# Nanobody variants against an HPt domain-containing protein

The target is an HPt domain-containing protein from Paracoccaceae.

Target sequence: MGNPREAPVIDRERLQELRHEIGEEDFAEVVTMFLDEMRASLQDLRNTPAMAGQDALHGLRGSALNLGFTDFADACTKAEHRAAAGQPVDVVYLDWLFSESVSSVRTDLPATVA

Starting nanobody (numbered sequentially, not by an antibody scheme): QVQLVESGGGLVQAGGSLRLSCAASGSISSIFLMGWYRQAPGKERELVAAILSRSGFTYYADSVKGRFTISRDNAKNTVYLQMNSLKPEDTAVYYCAARLRGRRPLYWGQGTQVTVSS

All structures and binding effects described here are computed rather than measured.

## Variant 1

Q: What follows from combining F32Y in the nanobody's CDR1 with S55L and Y59R in CDR2?

A: Predicted affinity decreases, so the starting design stays. Its Phe32 rests against target Asp26, Glu29 and Val30, Ser55 against target Ile22, and Tyr59 against target Phe34 and Asn66. The variant cannot be placed reliably, and no single change can be blamed.

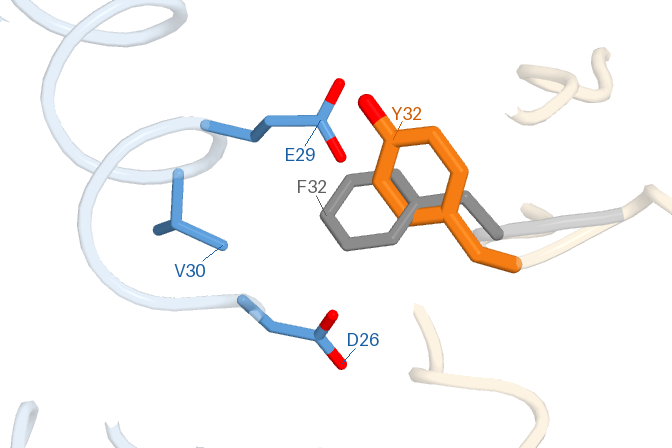
F32Y laid onto the earlier pose by target Asp26, Glu29 and Val30, with the old side chain gray, the new one orange and target residues blue. Only one of the repeated predictions is pictured each time, with dashes for its possible hydrogen bonds; the text counts only contacts that most of the models share.

## Variant 2

Q: How does F57Y in CDR2 fare?

A: Predicted affinity is essentially unchanged, and the change is not kept. Like Phe57, Tyr57 lies against target Leu18, Glu21 and Ile22, and it adds a hydrogen bond to target Arg14. Binder Arg99 gains packing on target Met33 while binder Tyr59 loses target Phe34, so gains and losses may cancel.

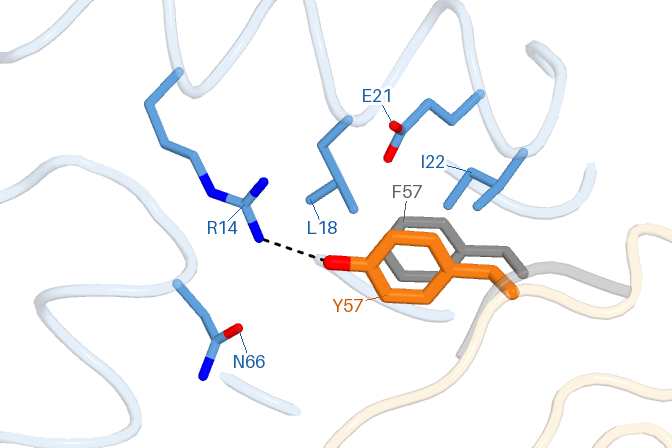
F57Y with target Arg14, Leu18, Glu21, Ile22 and Asn66.

## Variant 3

Q: What happens with L52A and S55Y in CDR2 plus G102I in CDR3?

A: Predicted affinity decreases, leaving the starting design in place. There, Leu52 touches target Ile22 and Val30, Ser55 touches Ile22, and Gly102's backbone hydrogen-bonds to target Glu29. Lost nonpolar surface or crowding could be responsible, but the variant's pose is too uncertain to tell.

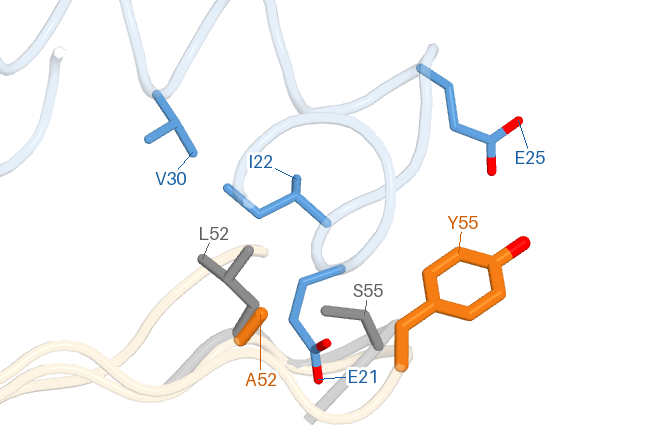
S55Y and L52A laid onto the earlier pose by target Glu21, Ile22, Glu25 and Val30.

## Variant 4

Q: What is the effect of I28T in CDR1 with R99K and L106P in CDR3?

A: The trio decreases predicted affinity and is dropped. In the starting design, Ile28 and Leu106 make no lasting target contact, and Arg99 only grazes target Met33. With no dependable pose for the variant, contacts do not explain the loss.

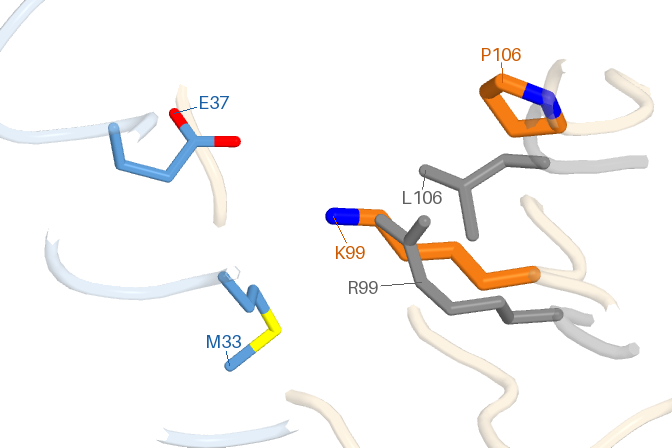
R99K and L106P with target Met33 and Glu37.

## Variant 5

Q: What does F32L in CDR1 do?

A: Predicted affinity increases, making this the best design so far. Leu32 keeps Phe32's contacts with target Asp26 and Glu29 but gives up Val30. No new contact accounts for the gain, though a smaller, flexible side chain may fit this helix surface more easily.

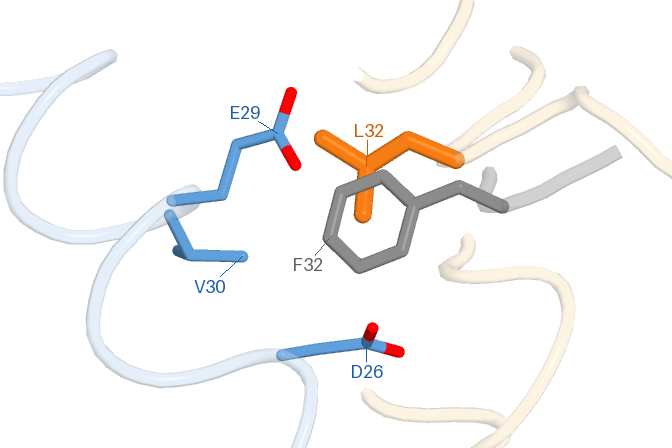
F32L with target Asp26, Glu29 and Val30.

## Variant 6

Q: With Leu32 in place, how does F57S in CDR2 compare?

A: Predicted affinity decreases sharply, so Phe57 stays. Its ring covers target Leu18, Glu21 and Ile22, whereas the serine variant has no trustworthy pose. Since tyrosine is tolerated here, this largely nonpolar patch probably needs a broad side chain.

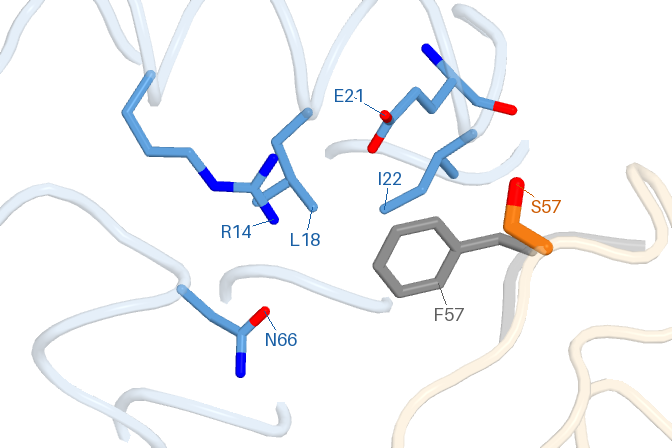
F57S laid onto the earlier pose by target Arg14, Leu18, Glu21, Ile22 and Asn66.

## Variant 7

Q: What comes of Y59H in CDR2?

A: Predicted affinity holds about steady, and Tyr59 is retained. In the best design so far, Tyr59 leans only on target Asn66. His59 hydrogen-bonds to Asn66 and touches target Phe34, while binder Lys43 gains a salt bridge to target Asp55. The new polar bonds may only repay the cost of shedding water.

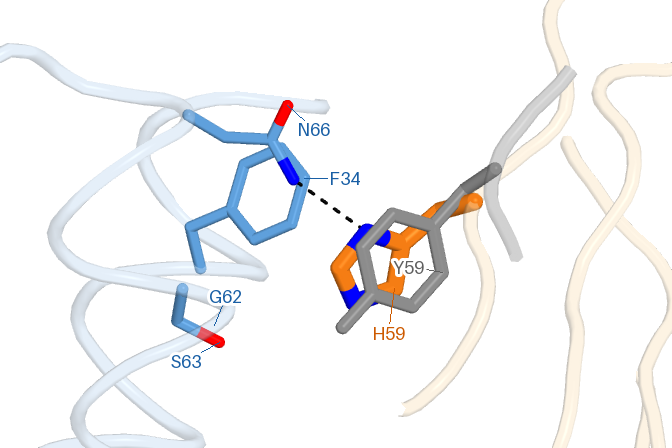
Y59H with target Phe34, Gly62, Ser63 and Asn66.

## Variant 8

Q: How do L52V and R54H in CDR2 fare alongside R101Q in CDR3?

A: Together they decrease predicted affinity and are discarded. Before the changes, Leu52 meets target Ile22 and Val30, Arg54 forms salt bridges with target Glu25 and Asp26, and Arg101 also pairs with Asp26. Losing positive charge beside this acidic patch plausibly hurts, but the new pose is unresolved and no change is isolated.

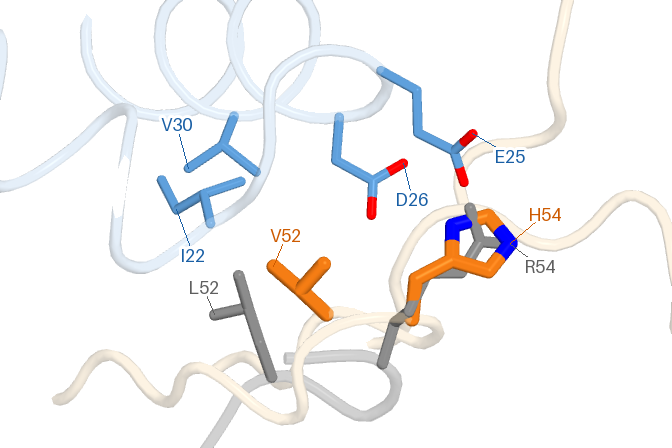
R54H and L52V with target Ile22, Glu25, Asp26 and Val30.

## Variant 9

Q: What results from L32W in CDR1?

A: Predicted affinity decreases, so Leu32 remains. Trp32 contacts target Glu29 and Val30 rather than Asp26 and Glu29. Binder Arg54 loses its salt bridge to Asp26, and binder Gly102 its backbone bond to Glu29. New salt bridges, including binder Arg101 to target Glu25, do not compensate. The bulky ring may displace its neighbors.

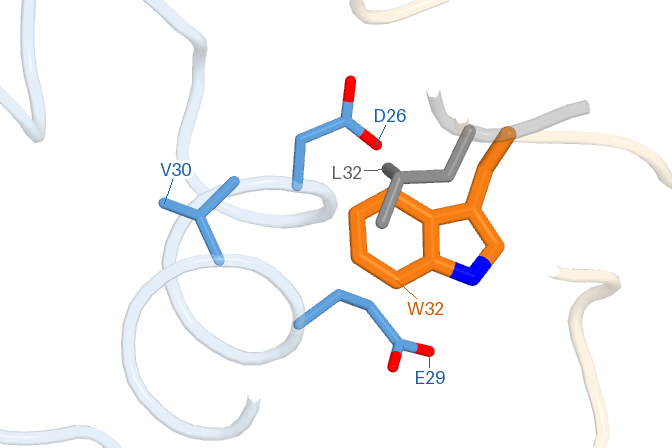
L32W with target Asp26, Glu29 and Val30.

## Variant 10

Q: How does Y59F in CDR2 turn out?

A: An increase in predicted affinity makes this the best design so far. Where Tyr59 touches only target Asn66, Phe59 also reaches target Leu18, Val30 and Phe34. Without a hydroxyl, the ring probably settles better into this hydrophobic site. In the framework, binder Glu44 gains a backbone hydrogen bond to target Asp55, and binder Glu46 bonds to target His58.

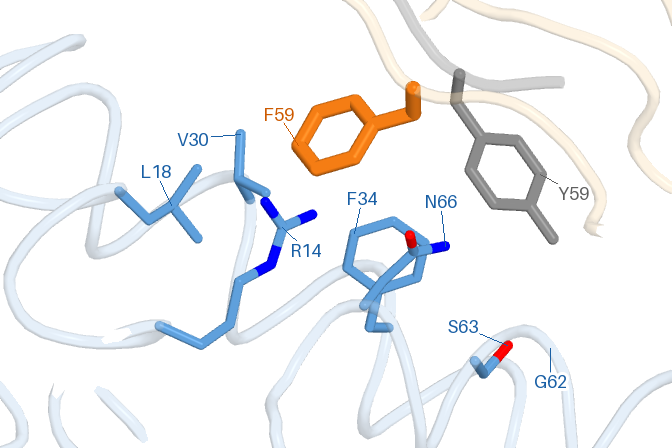
Y59F with target Arg14, Leu18, Val30, Phe34, Gly62, Ser63 and Asn66.

## Variant 11

Q: What happens when L52I and F57Y in CDR2 join L106F in CDR3?

A: Predicted affinity increases, and all three changes carry forward. Phe106 lies against target Met33, whereas Leu106 has no steady partner. Tyr57 keeps the ring's contacts and hydrogen-bonds to target Arg14. Ile52 only brushes target Ile22, Asp26 and Val30, loosening Leu52's packing. Aromatic rings pair well with methionine, so Phe106 may help, but credit belongs to the combination.

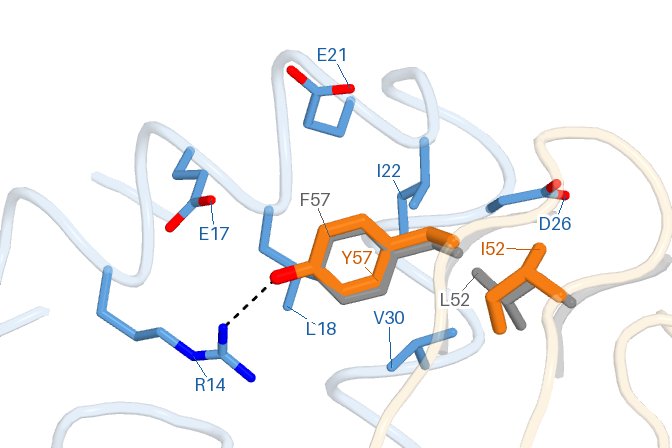
F57Y and L52I with target Arg14, Glu17, Leu18, Glu21, Ile22, Asp26 and Val30.

## Variant 12

Q: What is the result of L32Y in CDR1 with G102A and F106L in CDR3?

A: Predicted affinity decreases, and none is kept. Leu32, which now touches target Asp26, Glu29 and Val30, gives way to a tyrosine that contacts only Glu29, hydrogen-bonding to its backbone. Ala102 preserves Gly102's bond to Glu29, but Leu106 loses target Met33. The lost packing may outweigh new salt bridges from binder Arg99 and Arg101.

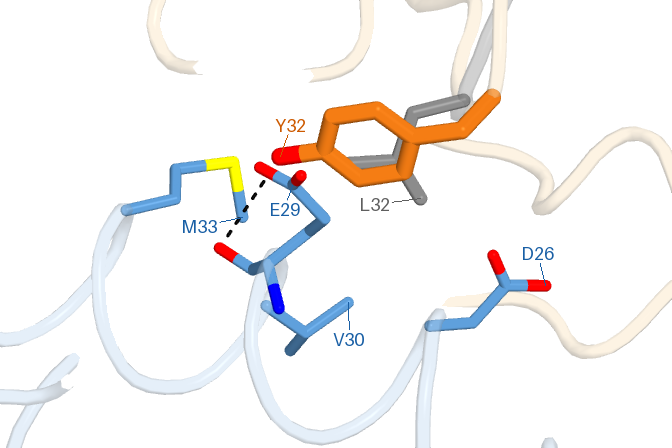
L32Y with target Asp26, Glu29, Val30 and Met33.

## Variant 13

Q: How does F59L in CDR2 fare with R101W and F106L in CDR3?

A: There is a large decrease in predicted affinity, so the set is dropped. Leu59 retains only target Phe34 from Phe59's contacts. Trp101 lies along target Glu25, Asp26 and Glu29 but cannot replace Arg101's salt bridge. Leu106 leaves target Met33 and just skims Glu37. Any of these losses could contribute.

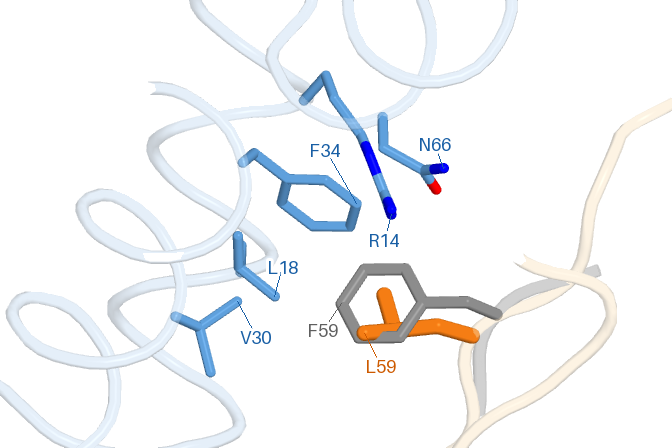
F59L with target Arg14, Leu18, Val30, Phe34 and Asn66.

## Variant 14

Q: What effect does S55V in CDR2 have?

A: Predicted affinity decreases steeply, and Ser55 stays. The serine sits against target Ile22, while the valine variant has no reliable placement. A nonpolar neighbor might seem to invite valine, but its branched side chain may crowd the site or strain the loop.

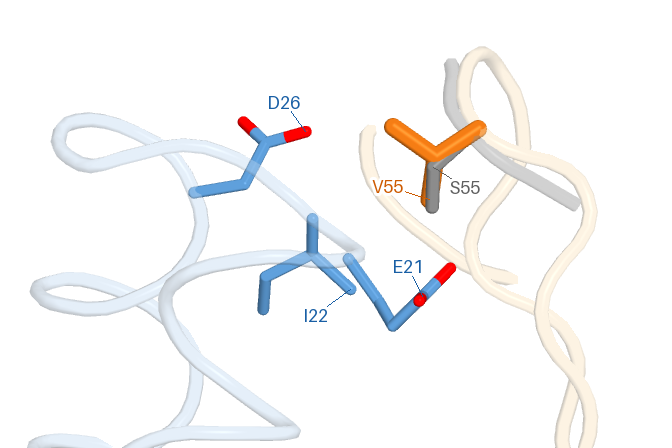
S55V laid onto the earlier pose by target Glu21, Ile22 and Asp26.

## Variant 15

Q: What does F59Y in CDR2 do to the best design so far?

A: It decreases predicted affinity, so Phe59 is retained. Tyr59 keeps target Phe34 but loses Leu18, Val30 and Asn66. This mirrors variant 10 and supports the inference that the hydroxyl suits this site poorly.

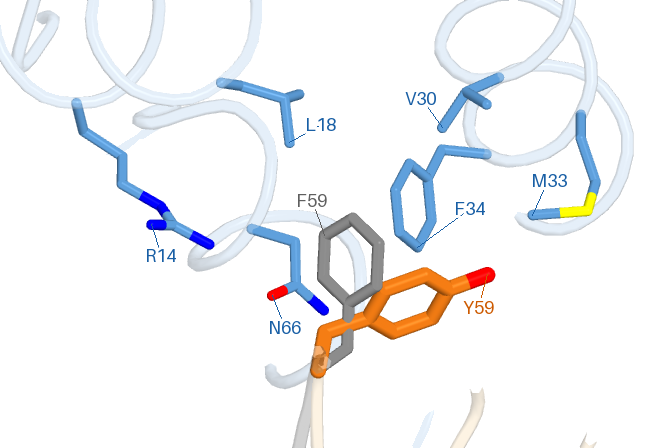
F59Y with target Arg14, Leu18, Val30, Met33, Phe34 and Asn66.

## Variant 16

Q: What follows from S55L and F59Y in CDR2 with R99L in CDR3?

A: Predicted affinity decreases greatly, and the changes are discarded. The nanobody adopts a different pose, with position 55 moving from target Ile22 to Glu37. Tyr59 leaves the hydrophobic site for target Asp26, Glu29 and Met33, while position 99 trades Met33 for target Phe34 and Asn66. These contacts reflect the whole rearrangement, so they single out no one change.

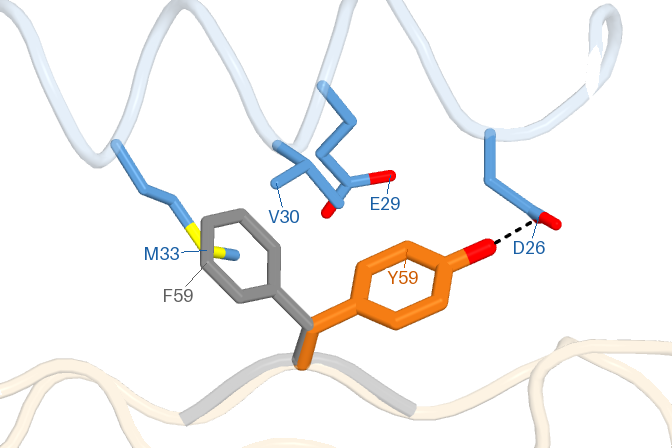
F59Y with the old binder laid onto the new pose, by target Asp26, Glu29, Val30 and Met33.

## What this target wants from a binder

The best design overall is variant 11, carrying F32L, L52I, F57Y, Y59F and L106F. Its predicted affinity is far above the starting design's, and its modelled interface is moderately confident.

Final sequence: QVQLVESGGGLVQAGGSLRLSCAASGSISSILLMGWYRQAPGKERELVAAIISRSGYTFYADSVKGRFTISRDNAKNTVYLQMNSLKPEDTAVYYCAARLRGRRPFYWGQGTQVTVSS

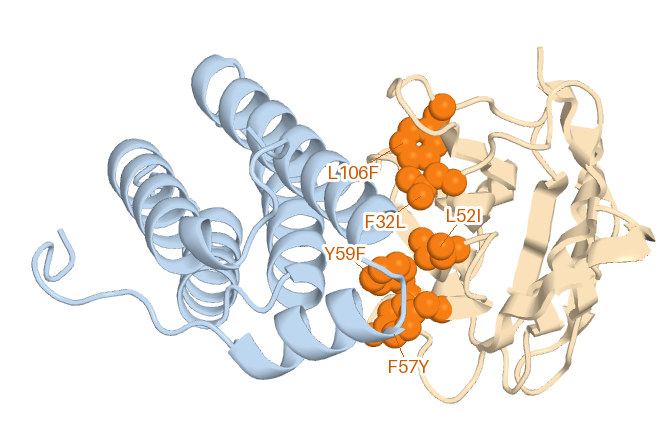
The final complex, target pale blue and binder pale orange, with side chains that differ from the start as orange spheres.

The predictions favor aromatic cover for the target's nonpolar helix surfaces. Binder position 59 does best with phenylalanine against target Leu18, Val30, Phe34 and Asn66, and position 57 takes phenylalanine or tyrosine over target Leu18, Glu21 and Ile22. They also favor leucine at binder position 32 and serine at 55. Phe106 on target Met33 appears useful, though it is never tested alone.

The target's acidic Glu25 and Asp26 seem to suit binder Arg54 and Arg101, on evidence from combined changes only. In the binder, the predictions argue against bulky rings at 32, larger side chains at 55, serine at 57 and a polar ring in place of Phe59.